How can a binder grip a surface that mixes an exposed aromatic ring with negative charges and a lone lysine? That is the problem posed by this site on a carrier domain-containing protein from Alphaproteobacteria. All structures and outcomes here are computed, and none comes from an assay.

Target: MASDKGEAEITAWCVAHLAKGLRRPAEKIDPQAKFTRLGVDSAMAVYLVAELEEWLGRELAPELAFEYPTIATLARHLAGEPD

Starting nanobody: EVQLQASGGGLVQAGGSLRLSCAASGRTDGLDASAWFRQAPGKEREFVTAINSENGGPSYTDSVKGRFTISRDNAKNTVYLEMNSLKPEDTAVYYCATFGFESYGDGHLSPAEAYWGQGTQVTVSS

Computed backbone of the complex, before any changes:
Amino acid sequence: MASDKGEAEITAWCVAHLAKGLRRPAEKIDPQAKFTRLGVDSAMAVYLVAELEEWLGRELAPELAFEYPTIATLARHLAGEPD
Amino acid sequence: EVQLQASGGGLVQAGGSLRLSCAASGRTDGLDASAWFRQAPGKEREFVTAINSENGGPSYTDSVKGRFTISRDNAKNTVYLEMNSLKPEDTAVYYCATFGFESYGDGHLSPAEAYWGQGTQVTVSS
Repeated sequence: MASDKGEAEITAWCVAHLAKGLRRPAEKIDPQAKFTRLGVDSAMAVYLVAELEEWLGRELAPELAFEYPTIATLARHLAGEPD
Repeated sequence: EVQLQASGGGLVQAGGSLRLSCAASGRTDGLDASAWFRQAPGKEREFVTAINSENGGPSYTDSVKGRFTISRDNAKNTVYLEMNSLKPEDTAVYYCATFGFESYGDGHLSPAEAYWGQGTQVTVSS
């Protein structure tokens, strides 16, 4: 379906979103790095999940930001469980 | 196997203060982040604050900044939430959670295991 996003698309979206929020080039956002190493605190990570919720049209629990503390793990989880 | 015991909730008038505690027992090595969430009747659970044991200091949702303070006593494996200047909209069941990771021998992290305490009711009357 057109509303289903894959892991690569979710990864790219998160990278672009954090690059904008951190004022950093997208190529400096390592999807394998912990959010804390990227300078993303817990409140910012929860906000990213809230933005993903709106973009994906799905309900997402805020604790996902803690269970999946990298873009890569979060994107993989979201792509594997599309709703 | 980590068990969390949350306590310190109660009824307070607007402008009042409460201190919540979240004591961890069991296998507490490897725990990384501790957080408080809350859920008001008819609403989704929301993030309140977190503290990370590595590089992260405390962070807070906007609605509680300047009023709530999270702290951790590592010797007691206990996380505290001091709540000041309480408002009726702070009324909720408050949940503490802690998140730990197991490192595989190759340096990769698994998804975190989440451990949740029982909720403690905070009611702020106007």

Numbering runs sequentially along each chain, with no antibody scheme. Replacements are always in the binder, and each variant is compared with the template, the best design so far.

## Variant 1

F99I and A112L alter CDR3. F99 rests against target E63, F66 and E67, while A112 touches E67 and shares a backbone hydrogen bond with it. What is your estimate: is binding strengthened, weakened or preserved?

Result: Greatly weakened, by prediction. No reliable pose emerges, and either replacement could be responsible.

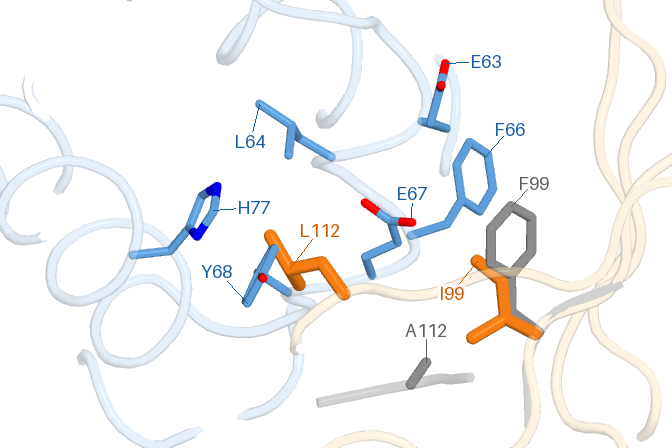
F99I and A112L overlaid near target E63, F66 and E67, with old side chains gray, new ones orange and target residues blue. Here and below, any dashes link polar atoms that lie close in one sampled model; the text goes by what most predictions agree on, which may be fewer bonds.

## Variant 2

Y104R changes a CDR3 tyrosine with no lasting target contact. Is predicted binding preserved?

Result: No, it falls sharply, and the binder cannot be placed with confidence. Contacts do not explain this; the tyrosine may support the loop's shape.

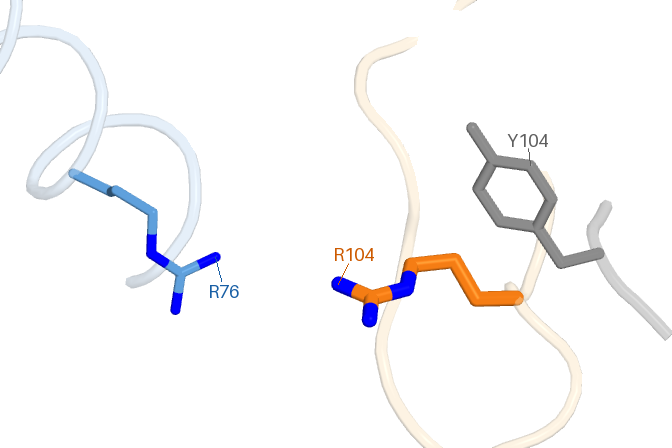
Y104R beside target R76.

## Variant 3

F99L alone puts leucine in place of the ring lying against target E63, F66 and E67. Which way does modelled binding move?

Result: Far downward, with no dependable pose. Leucine is also hydrophobic, so the flat aromatic face probably matters.

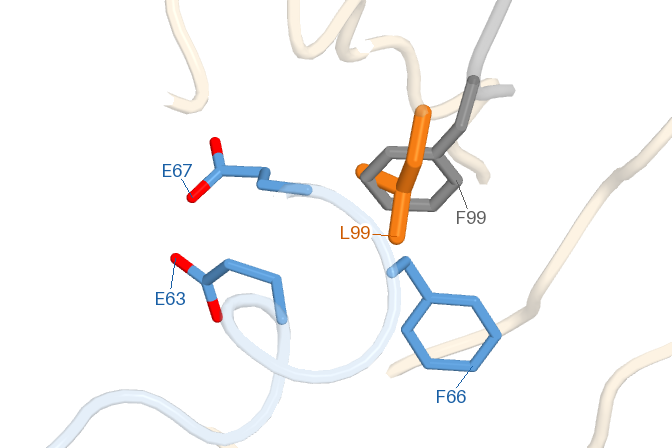
F99L overlaid near target E63, F66 and E67.

## Variant 4

F101Y and A112R alter CDR3. F101 touches target K34 and P69, and A112 holds E67 by packing and a backbone hydrogen bond. Would you expect binding to strengthen, weaken or hold?

Result: It strengthens, by this estimate, and this becomes the template. R112 keeps both E67 contacts, while Y101 has no steady partner. Binder E102 now touches target P69 and forms a salt bridge with K34, which D32 and L109 release. That rearrangement may explain the gain, but neither replacement is isolated.

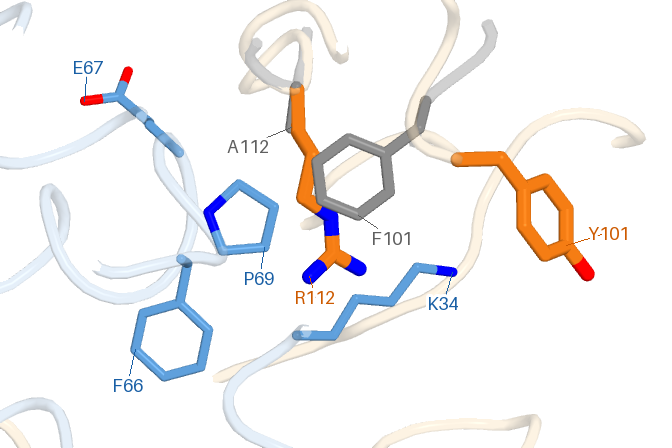
A112R and F101Y with target K34, F66, E67 and P69.

## Variant 5

E102P changes the CDR3 glutamate that pairs with target K34 and touches P69. Does the variant retain its computed binding?

Result: No, it drops steeply, leaving no trustworthy pose. Proline removes the charge and restricts the backbone, and either could hurt.

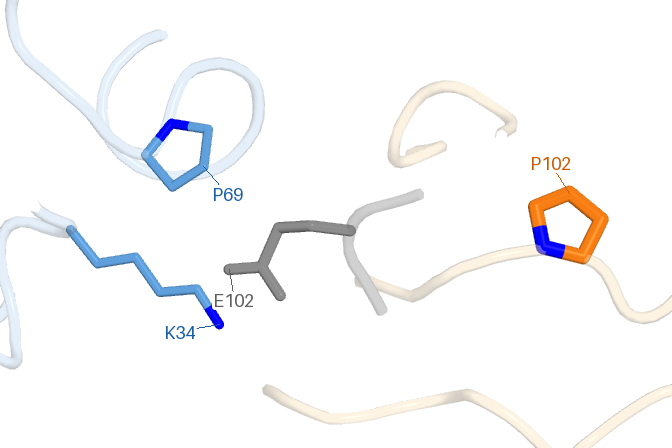
E102P overlaid near target K34 and P69.

## Variant 6

A33S, E102L and L109I come together. A33 in CDR1 grazes target F66, E102 engages K34 and P69, and L109 in CDR3 skims P69, T70 and T73. In which direction does predicted binding go?

Result: Downward. S33 still grazes F66, L102 has no steady contact, and R112 loses its backbone bond to target E67. Binder D32, Y101 and I109 gather at target K34, apparently without making up the loss.

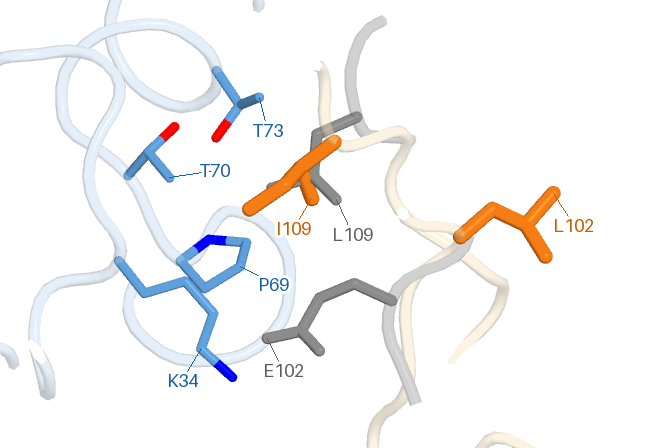
L109I and E102L with target K34, P69, T70 and T73.

## Variant 7

A50S and F99V change two residues touching target F66: A50 in CDR2, and F99, which also meets E63 and E67. Is your forecast stronger, weaker or unchanged binding?

Result: Much weaker, as modelled. The pose shifts, with V99 against target A43, M44 and Y47, and S50 brushing V46 and Y47. Losing the nonpolar enclosure around F66 plausibly unseats the binder.

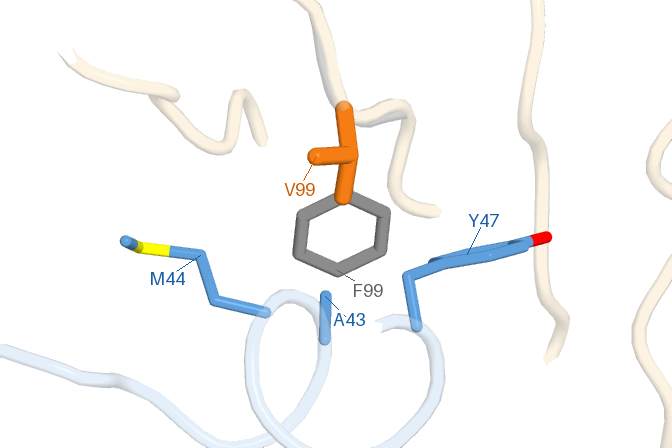
F99V in an overlay with target A43, M44 and Y47.

## Variant 8

G100E adds an acid at a CDR3 glycine that has no steady target contact. Is computed binding maintained?

Result: No, it is reduced. E100 finds no partner, and binder A114 leaves target E67. The loop may need glycine's flexibility, or the acidic surface may repel the charge.

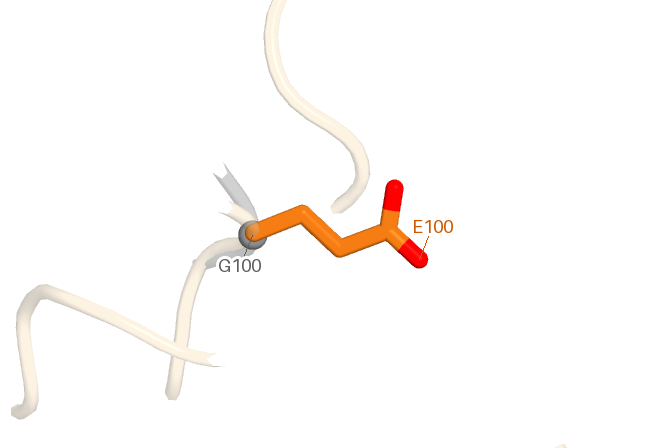
Close-up of G100E, with no target residue near enough to draw.

## Variant 9

L109I and P111F alter CDR3, where L109 skims target P69, T70 and T73, and P111 rests on Y68. Where does predicted binding head?

Result: Sharply down, with no convincing pose. Proline may help shape this stretch, though its replacement is not tested alone.

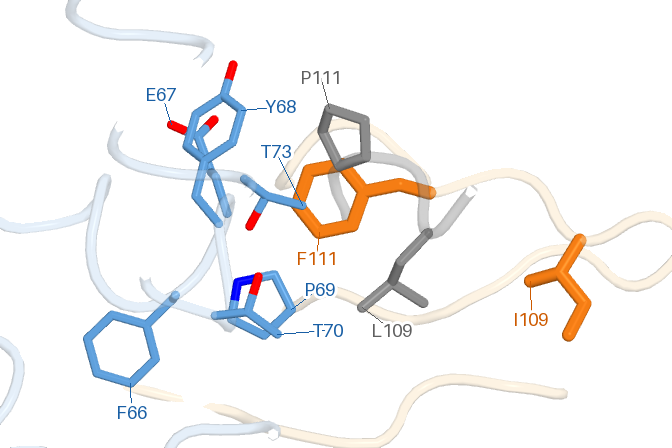
P111F and L109I overlaid near target Y68, P69, T70 and T73.

## Variant 10

E54I makes a CDR2 glutamate hydrophobic; it has no steady target contact in this template. Do you estimate a gain, a loss or no change in binding?

Result: A large predicted loss, and the placement becomes uncertain. The template's contacts offer no explanation, though E54 pairs with target K34 in the starting design.

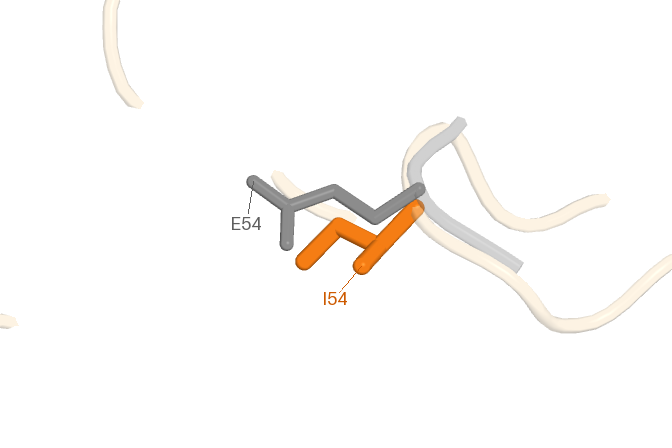
E54I in an overlay, with no target residue within drawing range.

## Variant 11

S59N, P111R and R112Y are combined. S59 in CDR2 touches target D41 and hydrogen-bonds to the backbone of S42 and A43. P111 rests on target Y68, and R112 holds E67. Is modelled binding preserved?

Result: No, it is greatly reduced. In a different pose, N59 meets target Y47, R111 forms a salt bridge with E67, and Y112 touches F66. The new ion pair seems a poor trade for the original anchors.

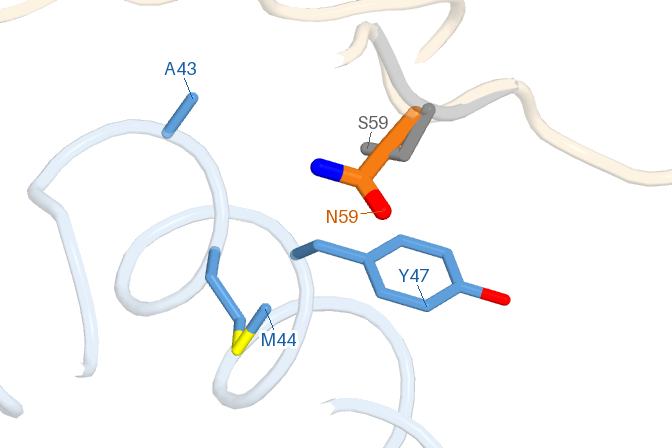
S59N in an overlay with target A43, M44 and Y47.

## Variant 12

N52E, S59Q and L109F enlarge three side chains. N52 in CDR2 grazes target T36, S59 bonds to the S42 and A43 backbone, and L109 skims P69, T70 and T73. Which way does computed binding shift?

Result: Downward. E52 hydrogen-bonds to target S42, and F109 touches K34 and T70. Q59 touches target D41 and S42 without the backbone bonds, while framework F47 loses S42 and A43, suggesting crowding. Target K34 trades binder E102 for D32 and lies near the like-charged R112.

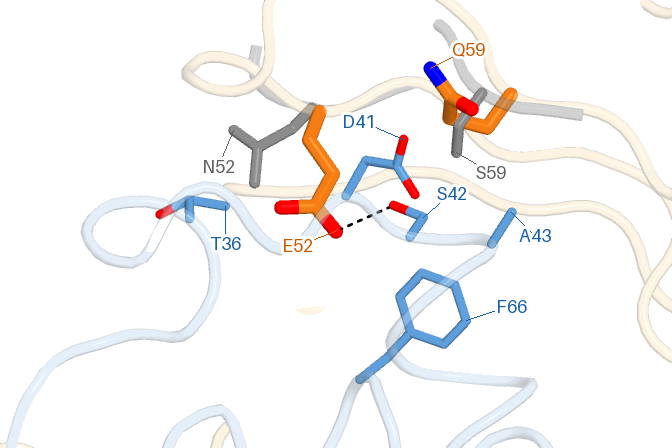
S59Q and N52E with target T36, D41, S42 and A43.

## Variant 13

R112V alone shortens the residue that packs against target E67 and bonds to its backbone. By your estimate, does binding rise, fall or stay level?

Result: It falls a long way, by prediction. V112 touches E67 without the hydrogen bond, and binder E102 releases target K34 and P69. New packing, of Y101 on target K34 and L109 on T70, apparently cannot offset the lost polar links.

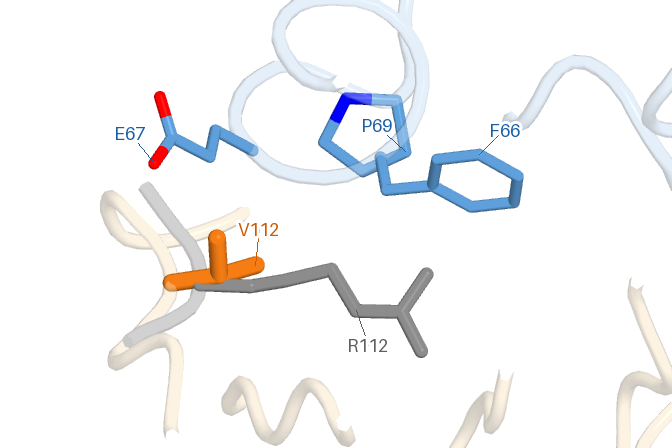
R112V with target F66, E67 and P69.

## Variant 14

S59Q, F99V and H108L are combined. S59 bonds to the backbone of target S42 and A43, F99 lies against E63, F66 and E67, and H108 in CDR3 brushes R76. Does predicted binding hold?

Result: No, it declines severely, and no pose is credible. Disturbing two anchors at once is a likely cause, though their shares cannot be separated.

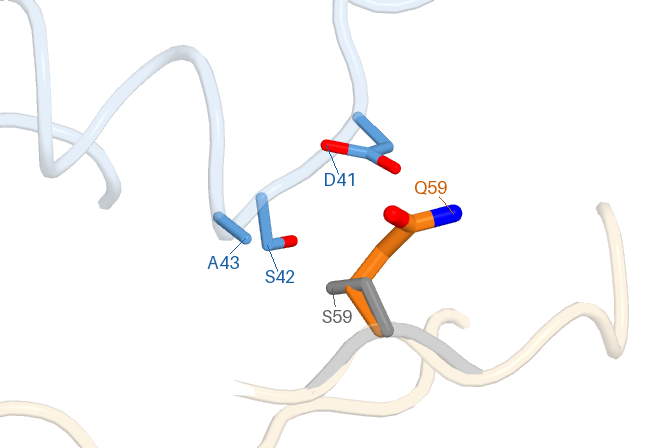
S59Q overlaid near target D41, S42 and A43.

## Variant 15

G30N and D32E, at CDR1 positions without steady target contacts, accompany R112V, at the residue holding target E67. In which direction does modelled binding move?

Result: Upward, and this becomes the template. E32 takes over the salt bridge with target K34 from E102, while N30 has no steady contact. V112 packs against target E67 and P69, and Y101 hydrogen-bonds to the F66 backbone. Binder A33 and N55 gain target F66 and T36 respectively, though F99 loses E63 and E102 loses P69. Since R112V alone fares badly, the CDR1 pair makes the difference, perhaps through glutamate's longer reach.

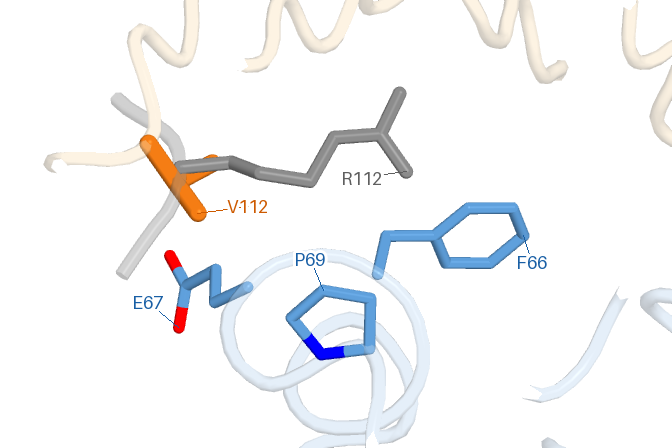
R112V shown among target F66, E67 and P69.

## Variant 16

E54R and V112P come together. In this template, E54 pairs with target K34 and hydrogen-bonds to T36, while V112 rests on E67 and P69. Would you predict stronger, weaker or similar binding?

Result: Far weaker, by this estimate, with no settled pose. Arginine could repel K34, and proline could distort CDR3.

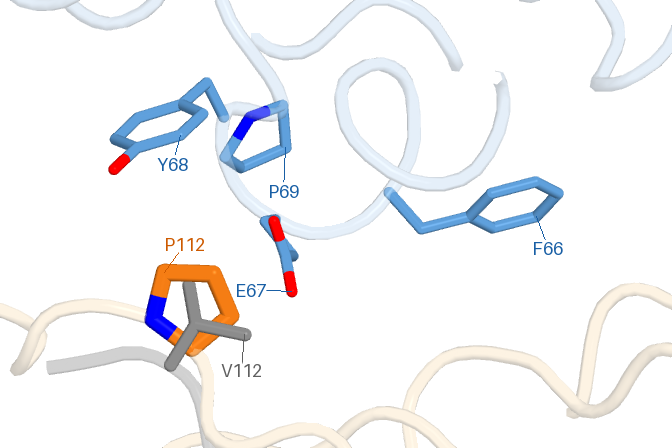
V112P overlaid near target F66, E67, Y68 and P69.

## Variant 17

S110K adds a positive charge at a CDR3 serine lacking any steady target contact. Is computed binding preserved?

Result: Preserved and improved, so the replacement is kept. K110 has no steady contact either, leaving the gain unexplained; distant attraction to the acidic target is one possibility.

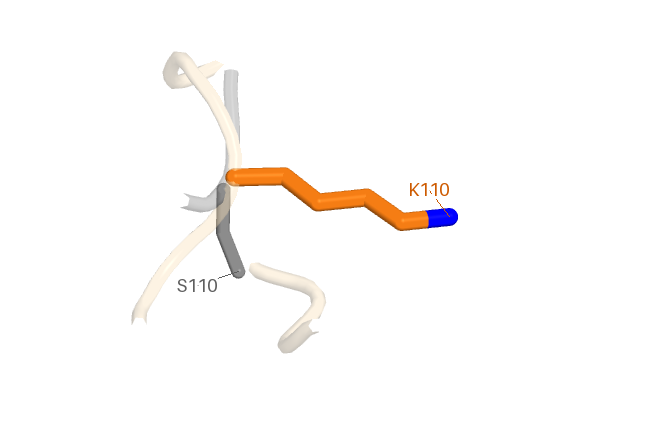
Close-up of S110K, with no target residue near enough to draw.

## What the target wants

Variant 17 is the best overall, with a confidently modelled interface and far better predicted binding than the start. It carries G30N, D32E, F101Y, S110K and A112V.

Final design: EVQLQASGGGLVQAGGSLRLSCAASGRTDNLEASAWFRQAPGKEREFVTAINSENGGPSYTDSVKGRFTISRDNAKNTVYLEMNSLKPEDTAVYYCATFGYESYGDGHLKPVEAYWGQGTQVTVSS

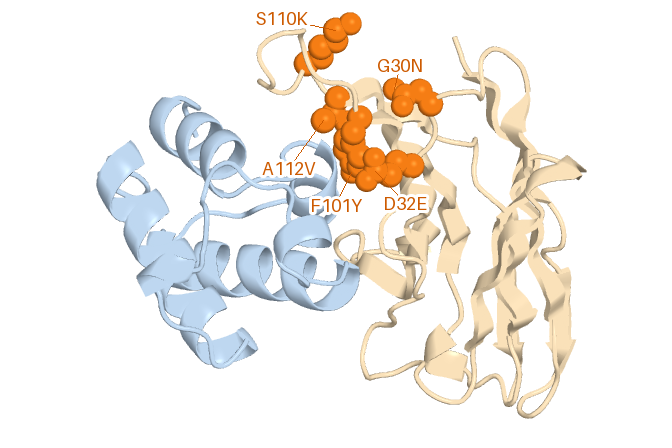
The final complex, target pale blue and binder pale orange, with side chains that differ from the start as orange spheres.

The predictions favor enclosing target F66 with aromatic F37, F47 and F99 and small A35 and A50. They favor a small hydrogen-bonding serine at binder position 59, facing the backbone of target S42 and A43, and an acid within reach of target K34, here E32.

At the edges, binder R45 and W116 meet target E63, and N52 and N55 touch T36. Y101 bonds to the backbone of target F66 and joins L109 and V112 against P69. Valine at 112 is favored only alongside the CDR1 replacements.

The predictions disfavor aliphatic residues at binder position 99, longer side chains at 59, and the tested replacements of E54, E102 and P111, although several of these occur only in combinations. They also warn against treating residues without contacts as free to change: Y104R and G100E each lower predicted binding on their own.